Interviewer: What is the target, and where does the antibody meet it?

Designer: It is a carrier domain of tyrocidine synthase 2 from Brevibacillus parabrevis. The site is mostly helical, with a short stretch of loop, and mixes hydrophobic, polar and charged side chains. All structures and binding effects discussed here are computed, not measured in a laboratory.

Interviewer: The target sequence is: APTTELEQKLVAIWEQILGVSPIGIQDHFFTLGGHSLKAIQLISRIQKECQADVPLRVLFEQPTIQALAAYVEGGE

The starting antibody Fv is: VH: EVQLVQSGAEVKKPGSSVKVSCKASGGSFSDYVISWVRQAPGQGLEWMGVIIPIFGSANYAQKFQGRVTITADESTSTAYMELSSLRSEDTAVYYCARGTRNSLGLAYWGQGTLVTVSS VL: NFMLTQPHSVSESPGKTVTISCTRSSGNIGSSAVQWYQQRPGSAPTTVIYEDNKRPSGVPDRFSGSIDSSSNSASLTISGLKTEDEADYYCQSFDFSTDHMVFGGGTKLTVL

Folding the sequences together gives this model.
């Protein structure tokens, strides 16, 4: 379950992009039906809505909301 | 500065194939969008397809599905586009372009490769 | 796929302002980022606007981009028009429902 405001935002974004709910913060983007173009859409939404620049490589290597939230809070 | 350098012009016969290369230098390659766009003489820009090298999979415009193959070699920072079953209407300048970090917009363009298909 | 429609040509005098429209046929213009490319004769395209209204480094601030939701269109505006601005201009967006990149048909700008 999402435990931060950022994690809650990311859950909402993922649900919109993937058309799936509920989504857990340890679910894998690509297992839930994500693919390379949806990954680009996700990163664009994160920049627009969370004001964070997430490299595509981060999502590719650790494809969970929990990992993305950690990157946004601590990486930059 | 990112530079995209494409292979040289080619003259091909109908029914054959062409493979154009696009070597990236001066910046990241693997985790950016690489698109292929062509332009027939006097015409506008026409998208052919895209690859994101880190994923290794490509997406193609429906018009070219079955005739185009887009690949990437991360070790040489080079993308390739191969178009088969060439016809005269495939005569065009073929561009590769690298996207921006977080969009499907194209930021850097190769110099173009003229492919002429004539009988 | 949606289509992006641009006027075939526009012309204006040096020093004046020109606006090139890009109208999306279905769905909302704001649902995907819009880019603008400049292509001078005999050259590869270059990017003048990305993400609706942002300029890459090196592009003069007299180039600006905007979105108008009511007309479902994007616009490229070039103020202080110079003869070097004479080029073809293309808008571009992406259709995530079909996974297709969509280009407008292009607009030839003549500076008289």

How do we name the residues?

Designer: H: and L: mark the antibody's heavy and light chains, and target residues have no prefix. Numbering runs sequentially along each chain. Each design is made from, and compared with, the best so far, which we call the template.

Interviewer: For binding, is L:F96Q an upgrade or a downgrade?

Designer: Probably a downgrade, by prediction, so the template stands. In CDR-L3, the phenylalanine rests against Q41. Glutamine keeps that contact and adds a hydrogen bond to it, which may not repay the loss of the ring.

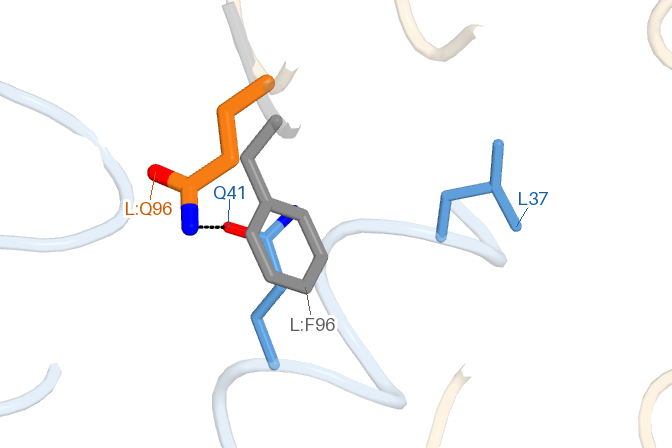
L:F96Q beside L37 and Q41, with the old side chain gray, the new one orange and target residues blue. Each close-up shows one of several predicted models, with close polar atoms joined by dashes; only those that persist from model to model count as bonds in the text.

Interviewer: True or false: H:S57T is predicted to bind less tightly than the template.

Designer: False; predicted binding is roughly equal, and serine stays. Either residue at this CDR-H2 position only grazes S36, so the added methyl seems to find little to do.

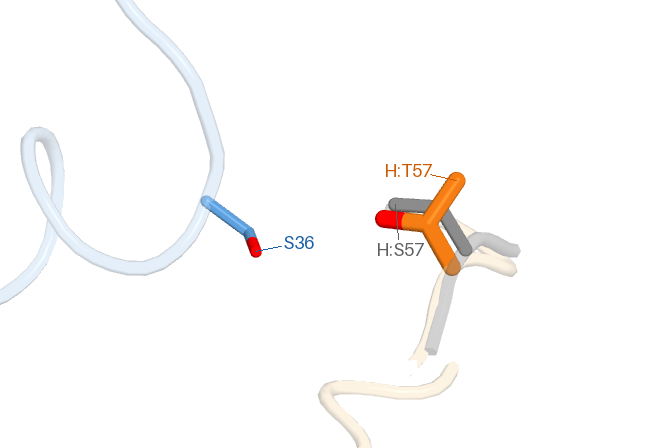
H:S57T beside target S36.

Interviewer: Describe how H:N102R binds compared with the template.

Designer: It is expected to bind about as the template does, and is not kept. In CDR-H3, asparagine lies against I43 and Q47. Arginine also reaches S44 and forms a salt bridge with D53, but other heavy-chain contacts with I40, L56 and R57 disappear, perhaps cancelling the gain.

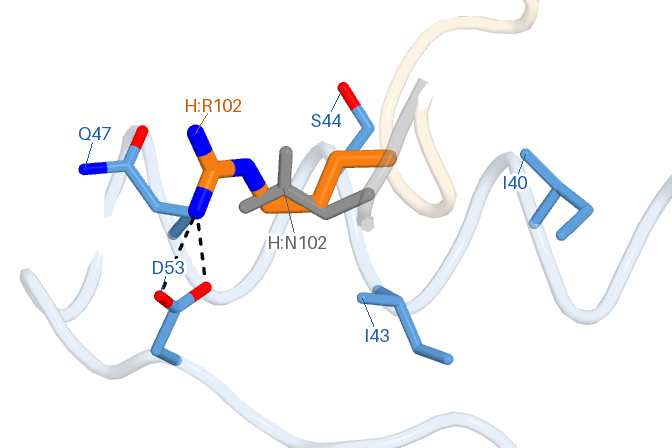
H:N102R with target I40, I43, S44, Q47 and D53.

Interviewer: Is H:I54Y an upgrade or a downgrade?

Designer: Neither; a predicted sideways move, so isoleucine stays. Both side chains sit against R57 and F60 from CDR-H2. With tyrosine, nearby residues gain contact with F60 but lose it with L56, which looks like an even trade.

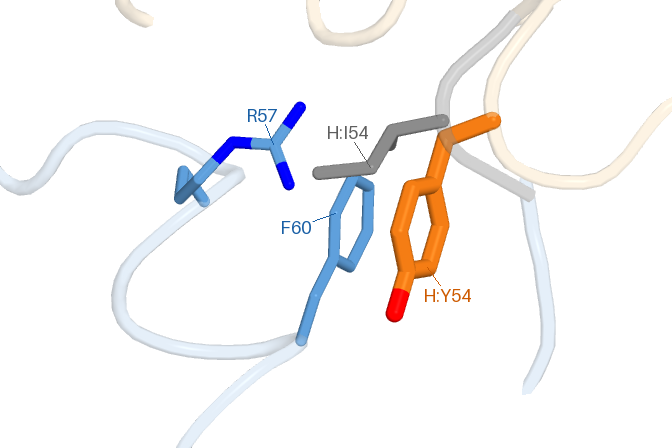
H:I54Y beside target R57 and F60.

Interviewer: True or false: H:N59L/L:F96Y is predicted to bind less tightly.

Designer: True, modelled binding is weaker, and both are dropped. Leucine in CDR-H2 meets L37 as asparagine does, and tyrosine meets Q41 as phenylalanine does. These contacts neither explain the loss nor single out either mutation.

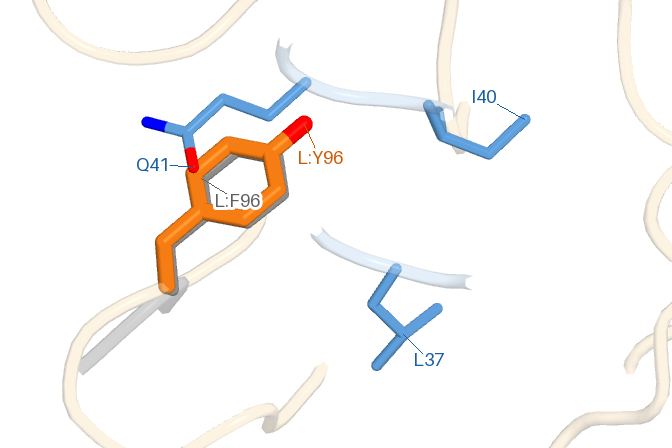
L:F96Y with target L37, I40 and Q41.

Interviewer: How does H:S28T/H:F55L/H:L104F/L:F96Y compare with the template?

Designer: Its computed binding is about the same, so nothing carries forward. H:F55 in CDR-H2 nestles among F30, S36, A39, L56 and F60, and the smaller leucine gives up A39 and L56. H:F104 still covers L37 and I40, L:Y96 still meets Q41, and H:T28 makes no lasting contact. Gains and losses could be masking each other.

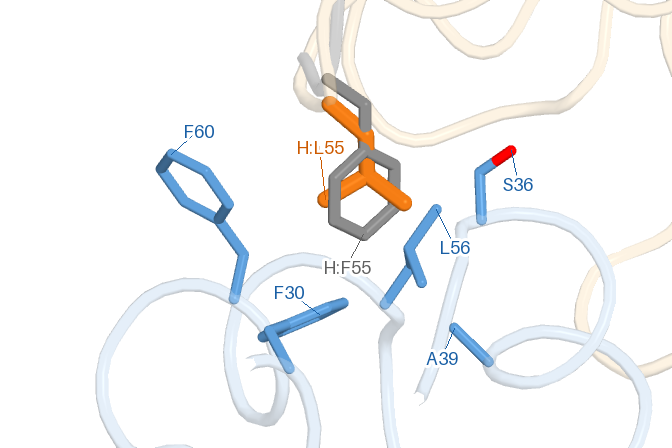
H:F55L among target F30, S36, A39, L56 and F60.

Interviewer: Is L:A33N an upgrade or a downgrade?

Designer: A predicted upgrade, and it becomes the template. Alanine in CDR-L1 has no stable contact, whereas asparagine hydrogen-bonds to Q47 and K48. Its amide apparently supplies the reach and polarity that this end of the helix favors.

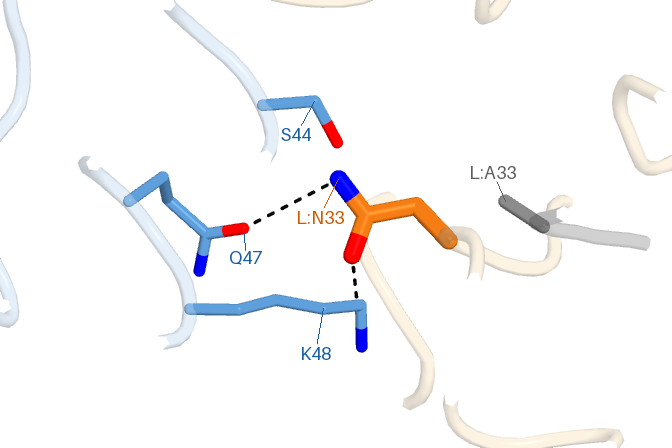
L:A33N with target S44, Q47 and K48.

Interviewer: True or false: H:L104N/L:G30Y is expected to bind less tightly.

Designer: False; the prediction is roughly level, and the template stands. H:N104 exchanges leucine's hydrophobic contact with L37 and I40 for a hydrogen bond to S44. L:Y30 keeps glycine's backbone hydrogen bond to K48 and also leans on that lysine, possibly offsetting the lost packing.

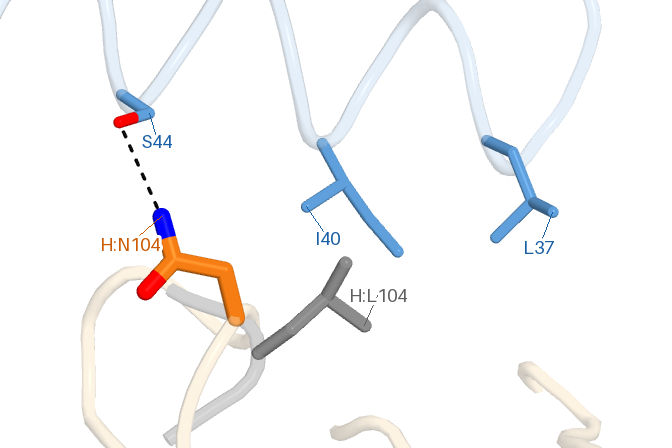
H:L104N with target L37, I40 and S44.

Interviewer: Describe how H:S30R binds compared with the template.

Designer: It is predicted to bind more tightly, and is kept. Serine in CDR-H1 hydrogen-bonds to R57, while arginine merely brushes F60, and some packing on I40 and L56 is lost elsewhere. The contacts do not account for this improvement.

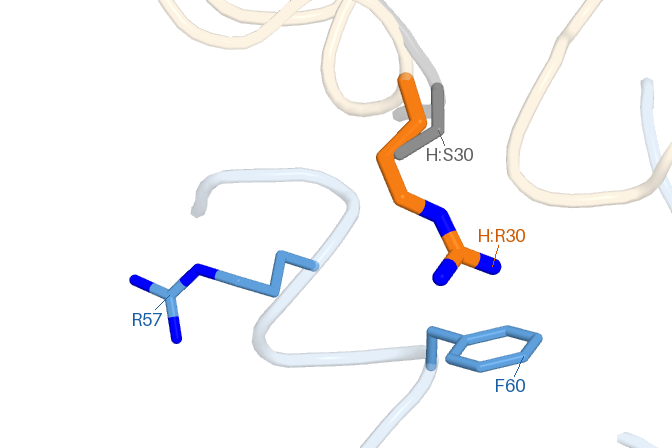
H:S30R beside target R57 and F60.

Interviewer: Is H:A58T/H:R101E/H:S103G/L:S32N an upgrade or a downgrade?

Designer: A slight computed upgrade, and all four carry forward. In CDR-H3, H:R101 only skims V54, whereas glutamate lies against P55 and forms a backbone-to-backbone hydrogen bond with L56. H:G103 now grazes I40, L:N32 grazes K48 as serine does, and H:T58 stays off the target. A closer fit to the target's loop may help, but no mutation is isolated.

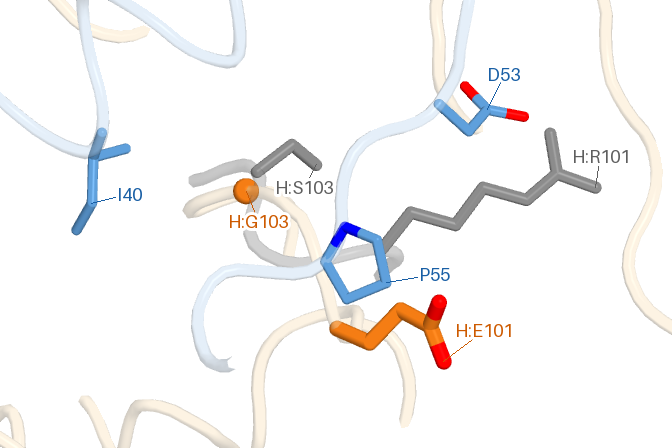
H:R101E and H:S103G with target I40, D53 and P55.

Interviewer: True or false: H:F55L/L:N33E/L:F96Y/L:D99F is predicted to bind less tightly.

Designer: True, expected binding weakens, so the set is dropped. H:L55 loses F30, A39 and L56, and L:E33 hydrogen-bonds to S44 instead of Q47. L:Y96 adds a hydrogen bond to S44, and L:F99 extends beyond L37 to the target's H35 and K38. Those additions may fail to offset thinner hydrophobic packing, though the effects cannot be separated.

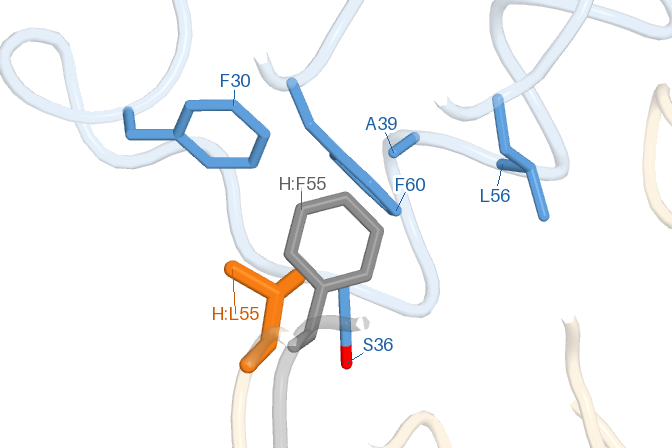
H:F55L with target F30, S36, A39, L56 and F60.

Interviewer: How does H:V33A/L:D99N compare with the template?

Designer: It binds slightly more tightly in the prediction and becomes the template. Alanine in CDR-H1 gives up valine's faint contact with I40 and L56, while L:N99 rests on L37 as aspartate does. Removing a charge beside a leucine could help, although either mutation might be responsible.

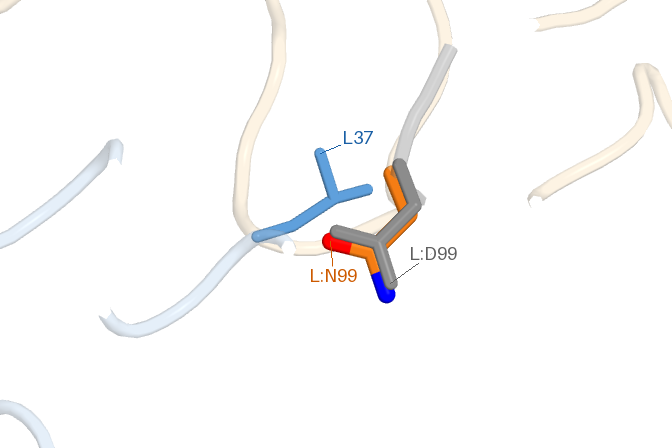
L:D99N beside target L37.

Interviewer: Is H:Y32F/L:F96L an upgrade or a downgrade?

Designer: A predicted downgrade, and neither is kept. Neither H:Y32 nor its replacement holds a target contact. L:F96 spans I40, Q41 and S44, whereas leucine gains a backbone hydrogen bond to Q41 but loses I40. H:F55 also loses F30. Reduced hydrophobic coverage is a plausible cause.

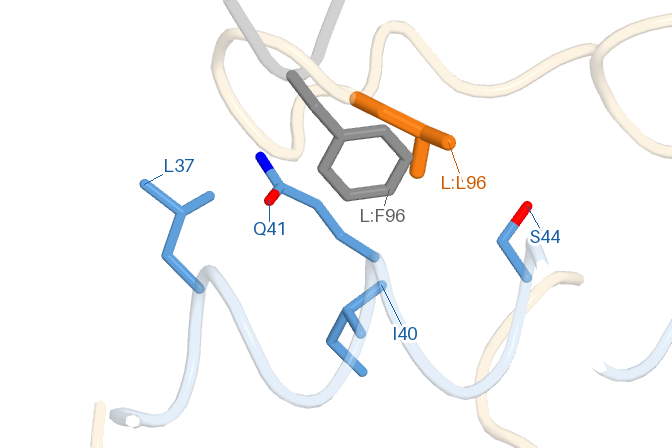
L:F96L with target L37, I40, Q41 and S44.

Interviewer: True or false: H:A107L/L:T98V is expected to bind less tightly.

Designer: False; modelled binding is slightly tighter, and both carry forward. These CDR-H3 and CDR-L3 positions have no lasting target contact before or after. Elsewhere, H:F55 regains L56 and L:F96 loses S44. Any benefit is presumably indirect.

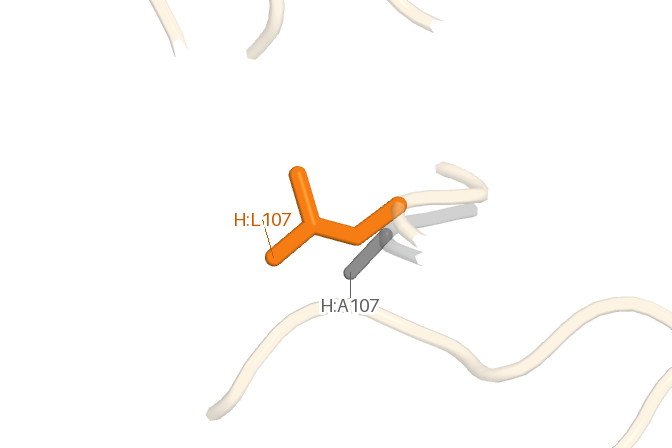
H:A107L, with no target residue near enough to draw.

Interviewer: Describe how H:R30S binds compared with the template.

Designer: It is predicted to bind about the same, so arginine stays. Restoring serine replaces a like-charge approach to R57 with a hydrogen bond, while H:I52 loses I40 and H:S57 loses its hydrogen bond to S36. Arginine's earlier advantage may therefore depend on the surrounding sequence.

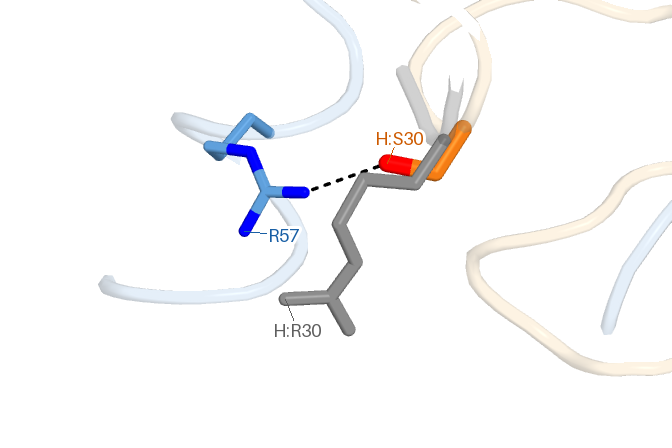
H:R30S beside target R57.

Interviewer: Is L:G30W/L:S31D/L:K54D/L:F96L an upgrade or a downgrade?

Designer: A large predicted downgrade, so the template stands. Tryptophan loses glycine's backbone hydrogen bond to K48, and L:L96 meets L37 instead of I40. L:D31 trades a faint K48 contact for a backbone hydrogen bond to Q41, and L:D54 in CDR-L2 brushes Q47 instead of D53. Even the salt bridge from H:D31 to R57 goes, suggesting a broad disturbance that cannot be assigned to one mutation.

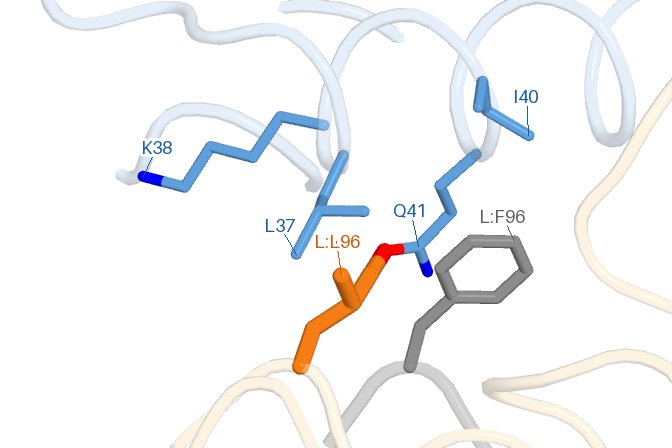
L:F96L with target L37, K38, I40 and Q41.

Interviewer: True or false: H:G105A is predicted to bind less tightly.

Designer: False; computed binding is tighter, and this becomes the template. Neither residue holds a target contact, but hydrogen bonds appear from H:N59 to S36, from L:E51 to Q47, and between the backbones of H:E101 and L56, while some packing on I43 and K48 goes. Alanine is less flexible than glycine and may steady CDR-H3.

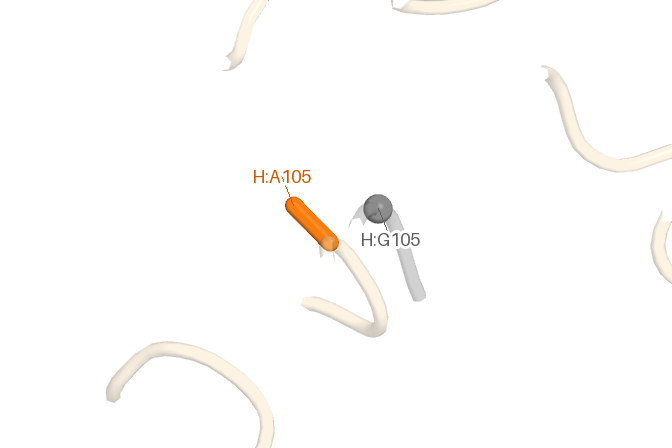
H:G105A, with no target residue close enough to show.

Interviewer: How does H:N102Y compare with the template?

Designer: Its expected binding is about the same, so asparagine stays. Tyrosine replaces a hydrogen bond to D53 with packing along D53, V54 and P55. As with arginine earlier, a larger side chain here seems to trade contacts without net benefit.

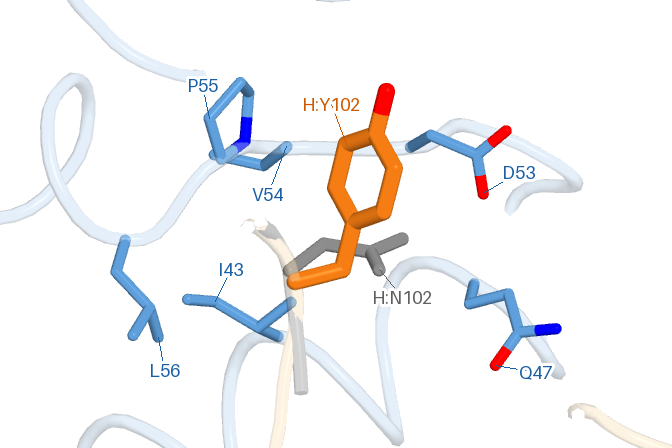
H:N102Y with target I43, Q47, D53, V54, P55 and L56.

Interviewer: Which design is best overall?

Designer: The one carrying H:S30R/H:V33A/H:A58T/H:R101E/H:S103G/H:G105A/H:A107L and L:S32N/L:A33N/L:T98V/L:D99N. It is predicted to bind far better than the start, with a confidently modelled interface.

Its sequence is: VH: EVQLVQSGAEVKKPGSSVKVSCKASGGSFRDYAISWVRQAPGQGLEWMGVIIPIFGSTNYAQKFQGRVTITADESTSTAYMELSSLRSEDTAVYYCARGTENGLALLYWGQGTLVTVSS VL: NFMLTQPHSVSESPGKTVTISCTRSSGNIGSNNVQWYQQRPGSAPTTVIYEDNKRPSGVPDRFSGSIDSSSNSASLTISGLKTEDEADYYCQSFDFSVNHMVFGGGTKLTVL

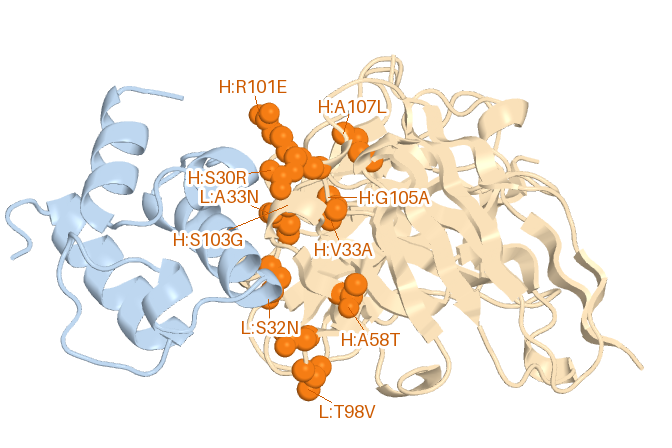
The whole final complex, with the target pale blue, the binder pale orange and side chains that differ from the start as orange spheres.

Interviewer: What does this target want from a binder?

Designer: The predictions favor a hydrophobic centre with polar partners around it. Aromatic H:F55 covers F30, A39, L56 and F60, with aliphatic H:I54 alongside. H:I52, H:L104, L:F94 and L:F96 together cover L37 and I40.

Around that centre, they favor an amide at L:N33 for Q47 and K48, the clearest gain from a direct contact. K48 also meets L:G30 through a backbone hydrogen bond and L:D52 through a salt bridge. H:D31 pairs with R57, L:K54 and H:N102 with D53, and the backbone of H:E101 with L56, while small polar H:S57 and H:N59 serve S36. Behind the interface, H:A105 is favored over glycine.

The predictions argue against replacing L:F96 or shrinking H:F55, since no design doing so improves, though most carry other mutations too. They also discourage the combined bulky and acidic changes in CDR-L1 and CDR-L2, and show no reward for simply enlarging H:I54 or H:N102.